The target is human protein Hikeshi (HIKESHI).

Target sequence: MFGCLVAGRLVQTAAQQVAEDKFVFDLPDYESINHVVVFMLGTIPFPEGMGGSVYFSYPDSNGMPVWQLLGFVTNGKPSAIFKISGLKSGEGSQHPFGAMNIVRTPSVAQIGISVELLDSMAQQTPVGNAAVSSVDSFTQFTQKMLDNFYNFASSFAVSQAQMTPSPSEMFIPANVVLKWYENFQRRLAQNPLFW

Starting minibinder: SPIQEEFEKLMERAEYYFEWAEKYYELGDKEYALLYFEFAARIFRKAAELAKKNNDPESYKEAIEYAEEAQKYAEEIQKELEK

Modelled complex:
């Protein structure tokens, strides 16, 4: 499973699975987004010899989707940062999402993840400035932020299990994301490099 | 010729990955550097196979030397990551 993060927005962890090997995240108001983080959730790796090709889709002037290859995630690179600002050229990459019928609004773009053979992934190169998808300090910060969020939210899930009427389900209080956000901002303000 | 054009396209793609692998390594992104060196090696070997089928030993030697260099970098980076 995958996650998708945009600065200043909630983490998305519920990708739309549009095929056995294809997953999609919606990005509303995509023109305000500069960078997107795609990462692997959970402990299930890609099958041997496989990885994920990450695409960005936006509507062109005719409302038709334009798909562009941003880069990759693999077992050896389980998270990556992609720059999507300035991706407005009309030329897309070849892509595996062409037959998908995804409901669109004019301001909504998509991140598509296609699970593919590594040999197939190597057949194309990322477009534009997306090929410069990570900076070491920013990547490390983002990874630490993701780890911090997971550990914080998980601790509240254990507490919620004692209060829920359905013991087989786990719940997180609605304000856990806000508590995490405030705690993370406080720590960052004290030391921008605390990560 | 179509075969020579395909060879040149493969070499350009492999060089793209090789050069970006070096940039990612310098930036400290060893995981992406490793991935791109591995992609470069795969594509250089594909180019070498094409040159061999076309009876072009000079192009074969060029492609295989680059493939081996890319693989060597990938192996060194993998050792760094396993520490």
């Amino acid at each position: 499973m995958f996650g998708c993060l945009v600065a200043g927005r909630l983490v998305q962890t519920a990708a739309q699975q549009v095929a056995e090997d294809k997953f999609v995240f919606d990005l509303p108001d995509y023109e305000s987004i500069n960078h997107v983080v795609v990462f692997m959730l959970g402990t299930i790796p890609f099958p041997e010899g496989m990885g994920g090709s990450v695409y960005f889709s936006y509507p062109d002037s005719n409302g038709m989707p334009v798909w562009q290859l941003l880069g990759f995630v693999t077992n050896g690179k389980p998270s990556a940062i992609f720059k999507i600002s300035g991706l407005k050229s009309g030329e897309g990459s070849q892509h595996p999402f062409g037959a998908m019928n995804i409901v669109r609004t004019p301001s909504v773009a998509q991140i598509g993840i296609s699970v593919e053979l590594l040999d197939s992934m190597a057949q194309q190169t990322p477009v534009g400035n997306a090929a410069v998808s990570s900076v070491d300090s920013f990547t490390q910060f983002t990874q630490k932020m993701l780890d911090n969020f997971y550990n914080f939210a998980s601790s509240f899930a254990v507490s919620q299990a004692q209060m829920t009427p359905s013991p087989s389900e786990m719940f997180i209080p609605a304000n856990v994301v806000l508590k995490w956000y405030e705690n993370f901002q406080r720590r960052l303000a004290q030391n921008p490099l605390f990560w | 010729s179509p075969i020579q054009e395909e060879f040149e396209k493969l070499m350009e793609r492999a060089e793209y990955y090789f050069e970006w692998a070096e940039k990612y390594y310098e930036l400290g992104d060893k995981e992406y550097a490793l991935l791109y060196f591995e992609f470069a090696a795969r594509i250089f070997r594909k180019a070498a196979e094409l040159a061999k089928k076309n009876n072009d030993p000079e192009s074969y030697k060029e492609a295989i030397e680059y493939a081996e260099e890319a693989q060597k970098y990938a192996e060194e980076i993998q050792k760094e990551l396993e520490k």

All structures and outcomes here come from computed predictions of the interface, not from measurements.

## Design 1: Arg13 and Gly28

Mutating binder Arg13 to Asp and Gly28 to Tyr gives a poorer predicted binder, so the starting design remains the template. Arg13 lies against target Gln123 and Thr125 and hydrogen-bonds to the Gln123 backbone, while Gly28 has no consistent contact. A short, acidic Asp probably cannot replace Arg, but the mutant cannot be placed reliably on the target, and either mutation could be responsible.

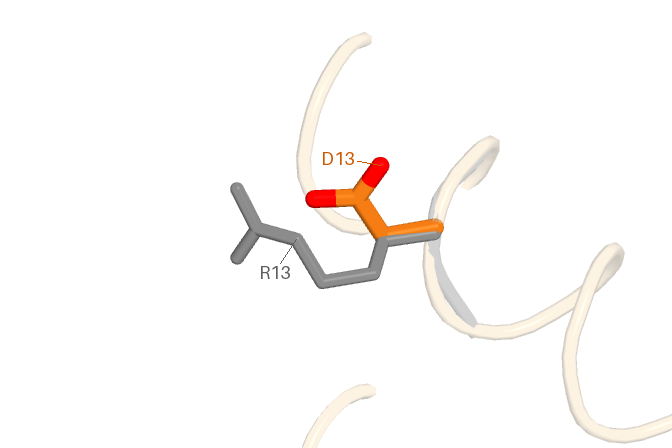
Arg13 to Asp, with the old binder overlaid on the new pose, shows the old side chain in gray and the new in orange; target residues, otherwise blue, are too distant to draw. These views use one predicted model apiece and draw its polar contacts as dashes; only those that persist from model to model count as bonds in the text.

## Design 2: Tyr17 and Trp20

With Tyr17 to His and Trp20 to Ile, predicted affinity is much higher, and this becomes the template. His17 keeps the tyrosine's hydrogen bond to the target Gln124 backbone and adds one to the Ala122 backbone. Neither residue at position 20 steadily touches the target. A compact polar ring may suit these backbone groups, although His17 is not tested alone.

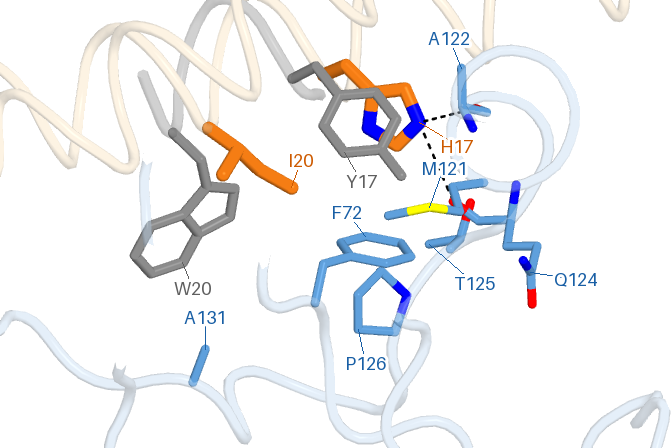
Tyr17 to His and Trp20 to Ile, with target residues including Ala122, Gln124 and Thr125.

## Design 3: Ile20

Reverting Ile20 to Trp leaves predicted affinity about the same, and the template stays. Trp20 reaches target Ala131, and binder Tyr16 gains a hydrogen bond to the Pro126 backbone, but packing against target Ser133 is lost. This neutral reversal points to His17 as the source of the previous gain.

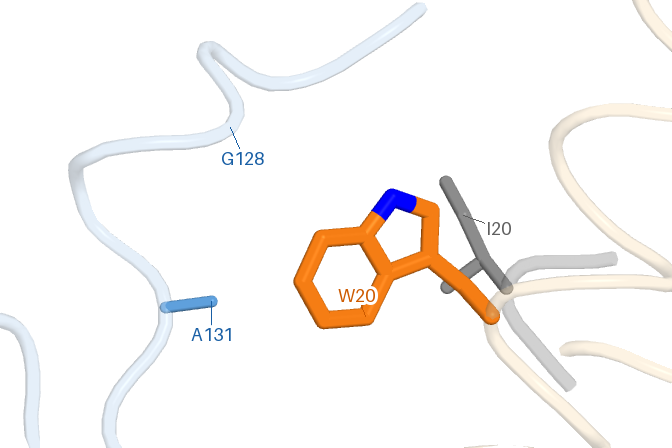
Ile20 to Trp, beside target Gly128 and Ala131.

## Design 4: Tyr16, Glu19 and Leu27

Combining Tyr16 to Trp, Glu19 to Gln and Leu27 to Trp is predicted to impair binding severely, and the design is dropped. Trp16 adds contacts with target Pro126 and Gly128, and Trp27 spans Ala131 to Ser134, where Leu met only Ser133. Position 19 stays off the interface. However, binder His17 loses its bond to target Ala122, and binder Phe39 leaves Leu118. The larger rings may gain their contacts by unseating others.

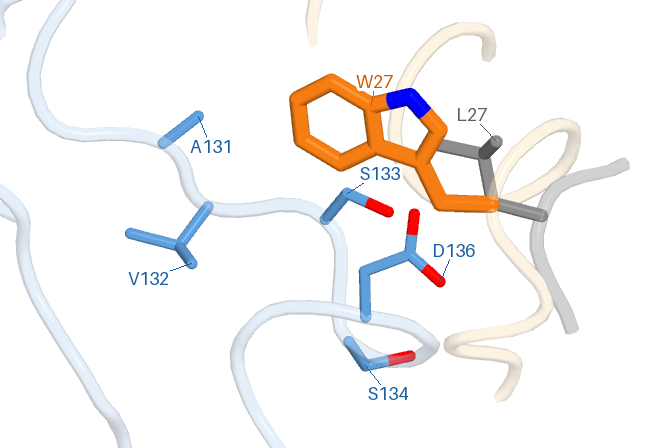
Leu27 to Trp, with target Ala131 through Ser134.

## Design 5: Tyr16 and Leu27

Tyr16 to Trp and Leu27 to Trp, without Gln19, underperform the template in silico and are not kept. Trp16 simply retains contact with target Thr125, while Trp27 covers Ala131 to Ser133. Binder Arg13 loses its bond to the Gln123 backbone, and Phe39 again leaves Leu118, suggesting that this template accommodates the pair poorly.

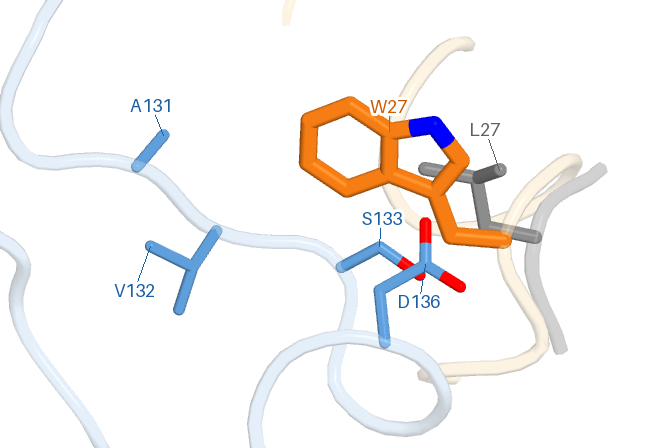
Leu27 to Trp, near target Ala131, Val132 and Ser133.

## Design 6: Ile20 and Glu49

Ile20 to Phe with Glu49 to Gln makes a comparable predicted binder, so the template holds. Unlike Ile, Phe20 rests against target Pro126 and Gly128, while position 49 makes no contact either way. The added packing brings no evident benefit.

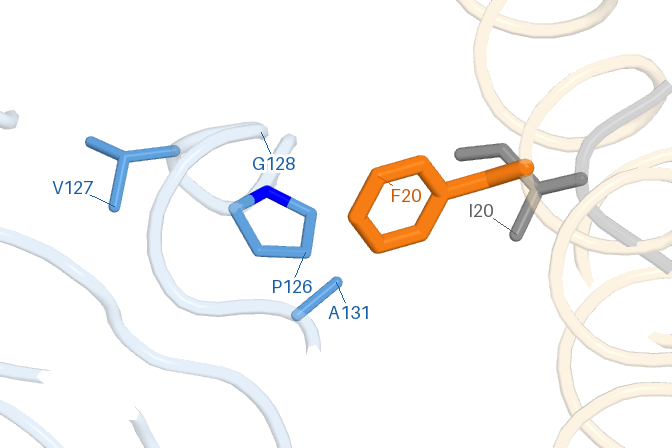
Ile20 to Phe, with target Pro126, Gly128 and Ala131.

## Design 7: Ile20 and Leu27

Pairing Ile20 to Phe with Leu27 to Ala has little effect on predicted affinity, and neither is carried forward. Phe20 again meets target Pro126 and Gly128, whereas Ala27 only grazes Ser133 and Ser134. The leucine's packing on Ser133 seems dispensable, at least with Phe20 present.

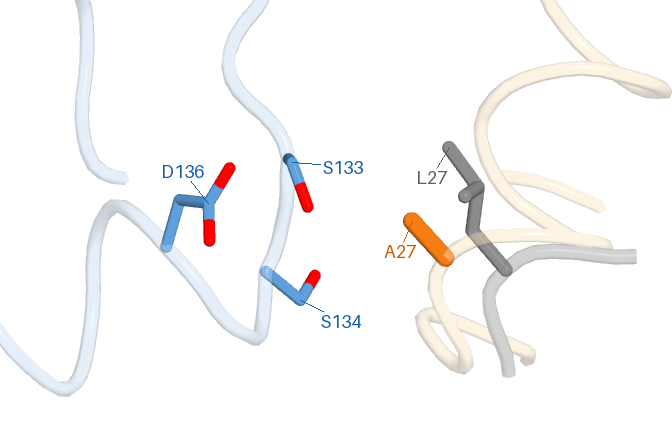
Leu27 to Ala, near target Ser133, Ser134 and Asp136.

## Design 8: Ile20, Ile43 and Ile64

The design with Ile20 to Trp, Ile43 to Val and Ile64 to Lys outperforms the template in silico and replaces it. Trp20 reaches target Ala131, the smaller Val43 keeps the hydrophobic contact with Ala122, and position 64, on the third helix, remains outside the interface. Trp20 alone was neutral, which implicates Val43, Lys64 or the combination, but the contacts offer no clear explanation.

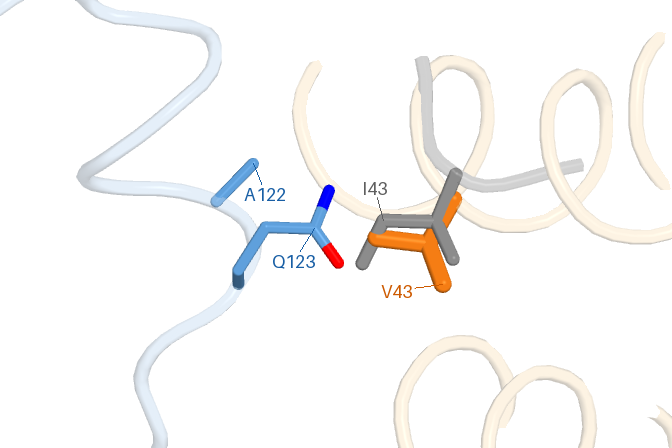
Ile43 to Val, beside target Ala122 and Gln123.

## Design 9: Tyr16, Lys23 and Leu27

Tyr16 to Trp, Lys23 to Arg and Leu27 to Trp are together predicted to improve binding, giving a new template. Trp16 keeps target Thr125 and exchanges a backbone hydrogen bond for packing on Pro126. Trp27 lies against Val132 and Ser133, where Leu only brushed Ser133. Position 23 has no steady contact.

This time the tryptophan pair costs no contacts elsewhere. Arg23 or the mutations from design 8 may help accommodate it, so an edit's value can depend on its background.

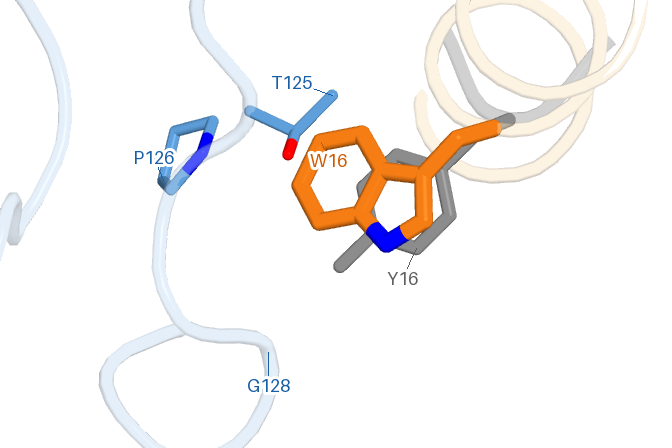
Tyr16 to Trp, with target Thr125, Pro126 and Gly128.

## Design 10: Lys30 and Lys64

After Lys30 to Glu and Lys64 to Ile, predicted affinity is slightly lower, and the template is retained. Neither binder position engages the target before or after. The binder becomes more negative, but contacts do not account for the small decline.

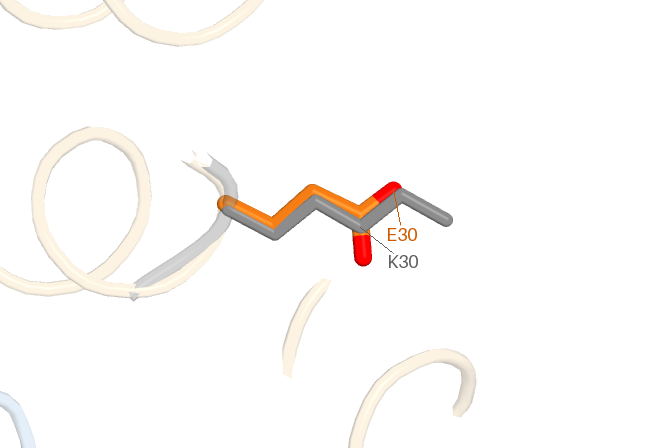
Lys30 to Glu, with no target residue near enough to draw.

## Design 11: Trp16, Trp27 and Lys64

With Trp16 to His, Trp27 to Met and Lys64 to Ile, the design is expected to be a weaker binder and is set aside. His16 keeps target Thr125 but loses Pro126, and Met27 keeps Ser133 but loses Val132. Binder His17 also loses its bond to Gln124, while position 64 still touches nothing on the target. Reduced aromatic surface is a plausible cause, though no mutation is isolated.

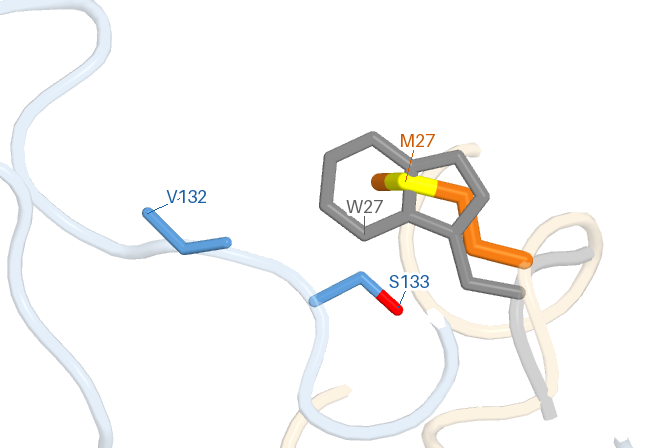
Trp27 to Met, beside target Val132 and Ser133.

## Design 12: Glu26 and Lys64

Glu26 to Asp with Lys64 to Ile roughly matches the template in silico and does not replace it. Both positions stay clear of the target, and the result suggests that Lys64 is not essential.

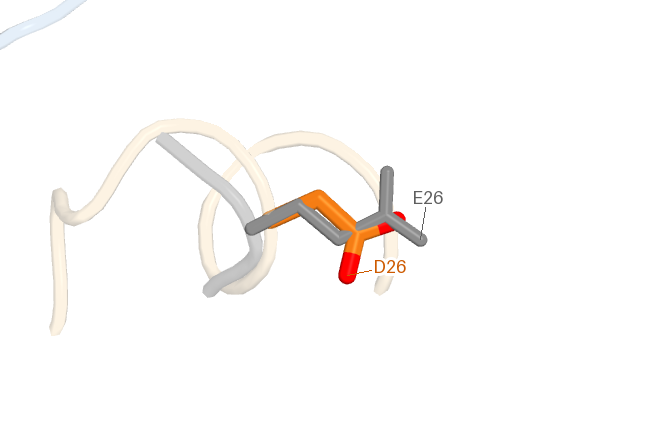
Glu26 to Asp, with no target residue within drawing range.

## Design 13: Tyr24

Tyr24 to Leu alone yields a far poorer predicted binder and is discarded. Tyr24 only skims target Ala131 and Val132, and Leu makes no steady contact. Yet binder Trp20, Trp27 and Glu31 lose their packing on target Gly128, Val132 and Lys77, respectively. The tyrosine may brace its neighbours, a role its own light contacts would not reveal.

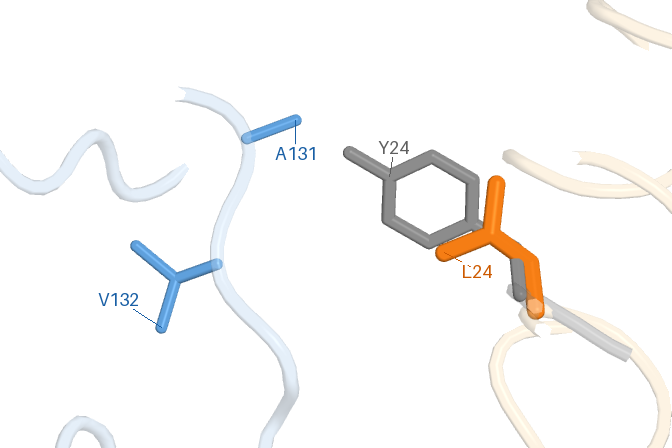
Tyr24 to Leu, near target Ala131 and Val132.

## Design 14: Leu10, Trp16 and Glu26

Leu10 to Met, Trp16 to Tyr and Glu26 to Asp leave predicted binding essentially unchanged, and the template stands. Met10 loses a marginal contact with target Gln123, and position 26 remains uninvolved. Tyr16 keeps Thr125 and hydrogen-bonds to the Pro126 backbone instead of packing against that residue, apparently an even trade.

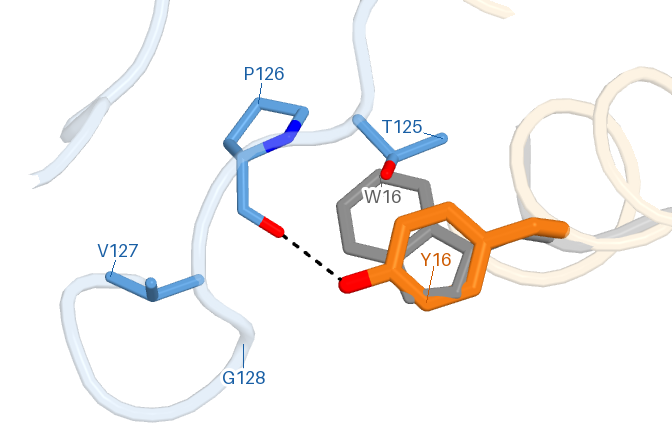
Trp16 to Tyr, with target Thr125 through Gly128.

## What the predictions favor

The best design overall is design 9, a far better predicted binder than the start, with a confidently modelled interface. It carries Tyr16 to Trp, Tyr17 to His, Lys23 to Arg, Leu27 to Trp, Ile43 to Val and Ile64 to Lys.

Final sequence: SPIQEEFEKLMERAEWHFEWAERYYEWGDKEYALLYFEFAARVFRKAAELAKKNNDPESYKEAKEYAEEAQKYAEEIQKELEK

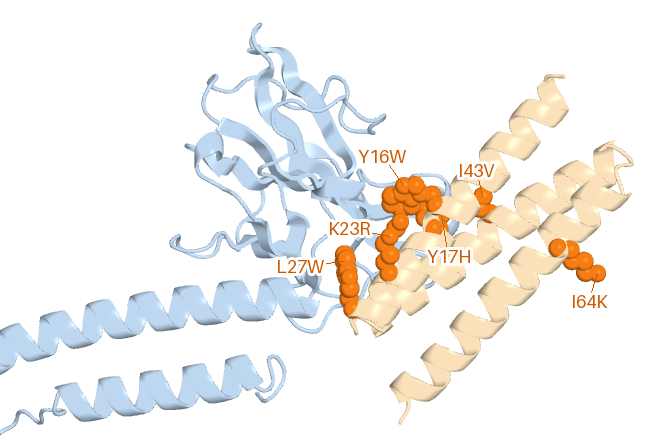
The final complex shows the target in pale blue and the binder in pale orange, with side chains that differ from the start as orange spheres.

On the binder's first helix, the predictions favor hydrogen-bond donors, Arg13 and especially His17, facing the target backbone from Ala122 to Gln124. Aromatic residues follow the adjoining target loop: Trp or Tyr at 16 by Thr125 and Pro126, Tyr24 as a likely support, and, in a suitable background, Trp27 by Val132 and Ser133. Position 20 tolerates Ile, Phe or Trp where tested.

The second helix is largely untested, but its modelled contacts persist. Binder Tyr32, Leu35, Tyr36 and Phe39 form a hydrophobic cluster around target Phe72, and a small aliphatic Val43 meets Ala122. Salt bridges flank them, from binder Asp29 in the preceding loop to target Lys77 and from binder Arg42 to target Asp119.

The predictions argue against Leu at 24, Asp13 combined with Tyr28, shrinking 16 and 27 together to His and Met, and added bulk that costs the established contacts of Arg13, His17 or Phe39.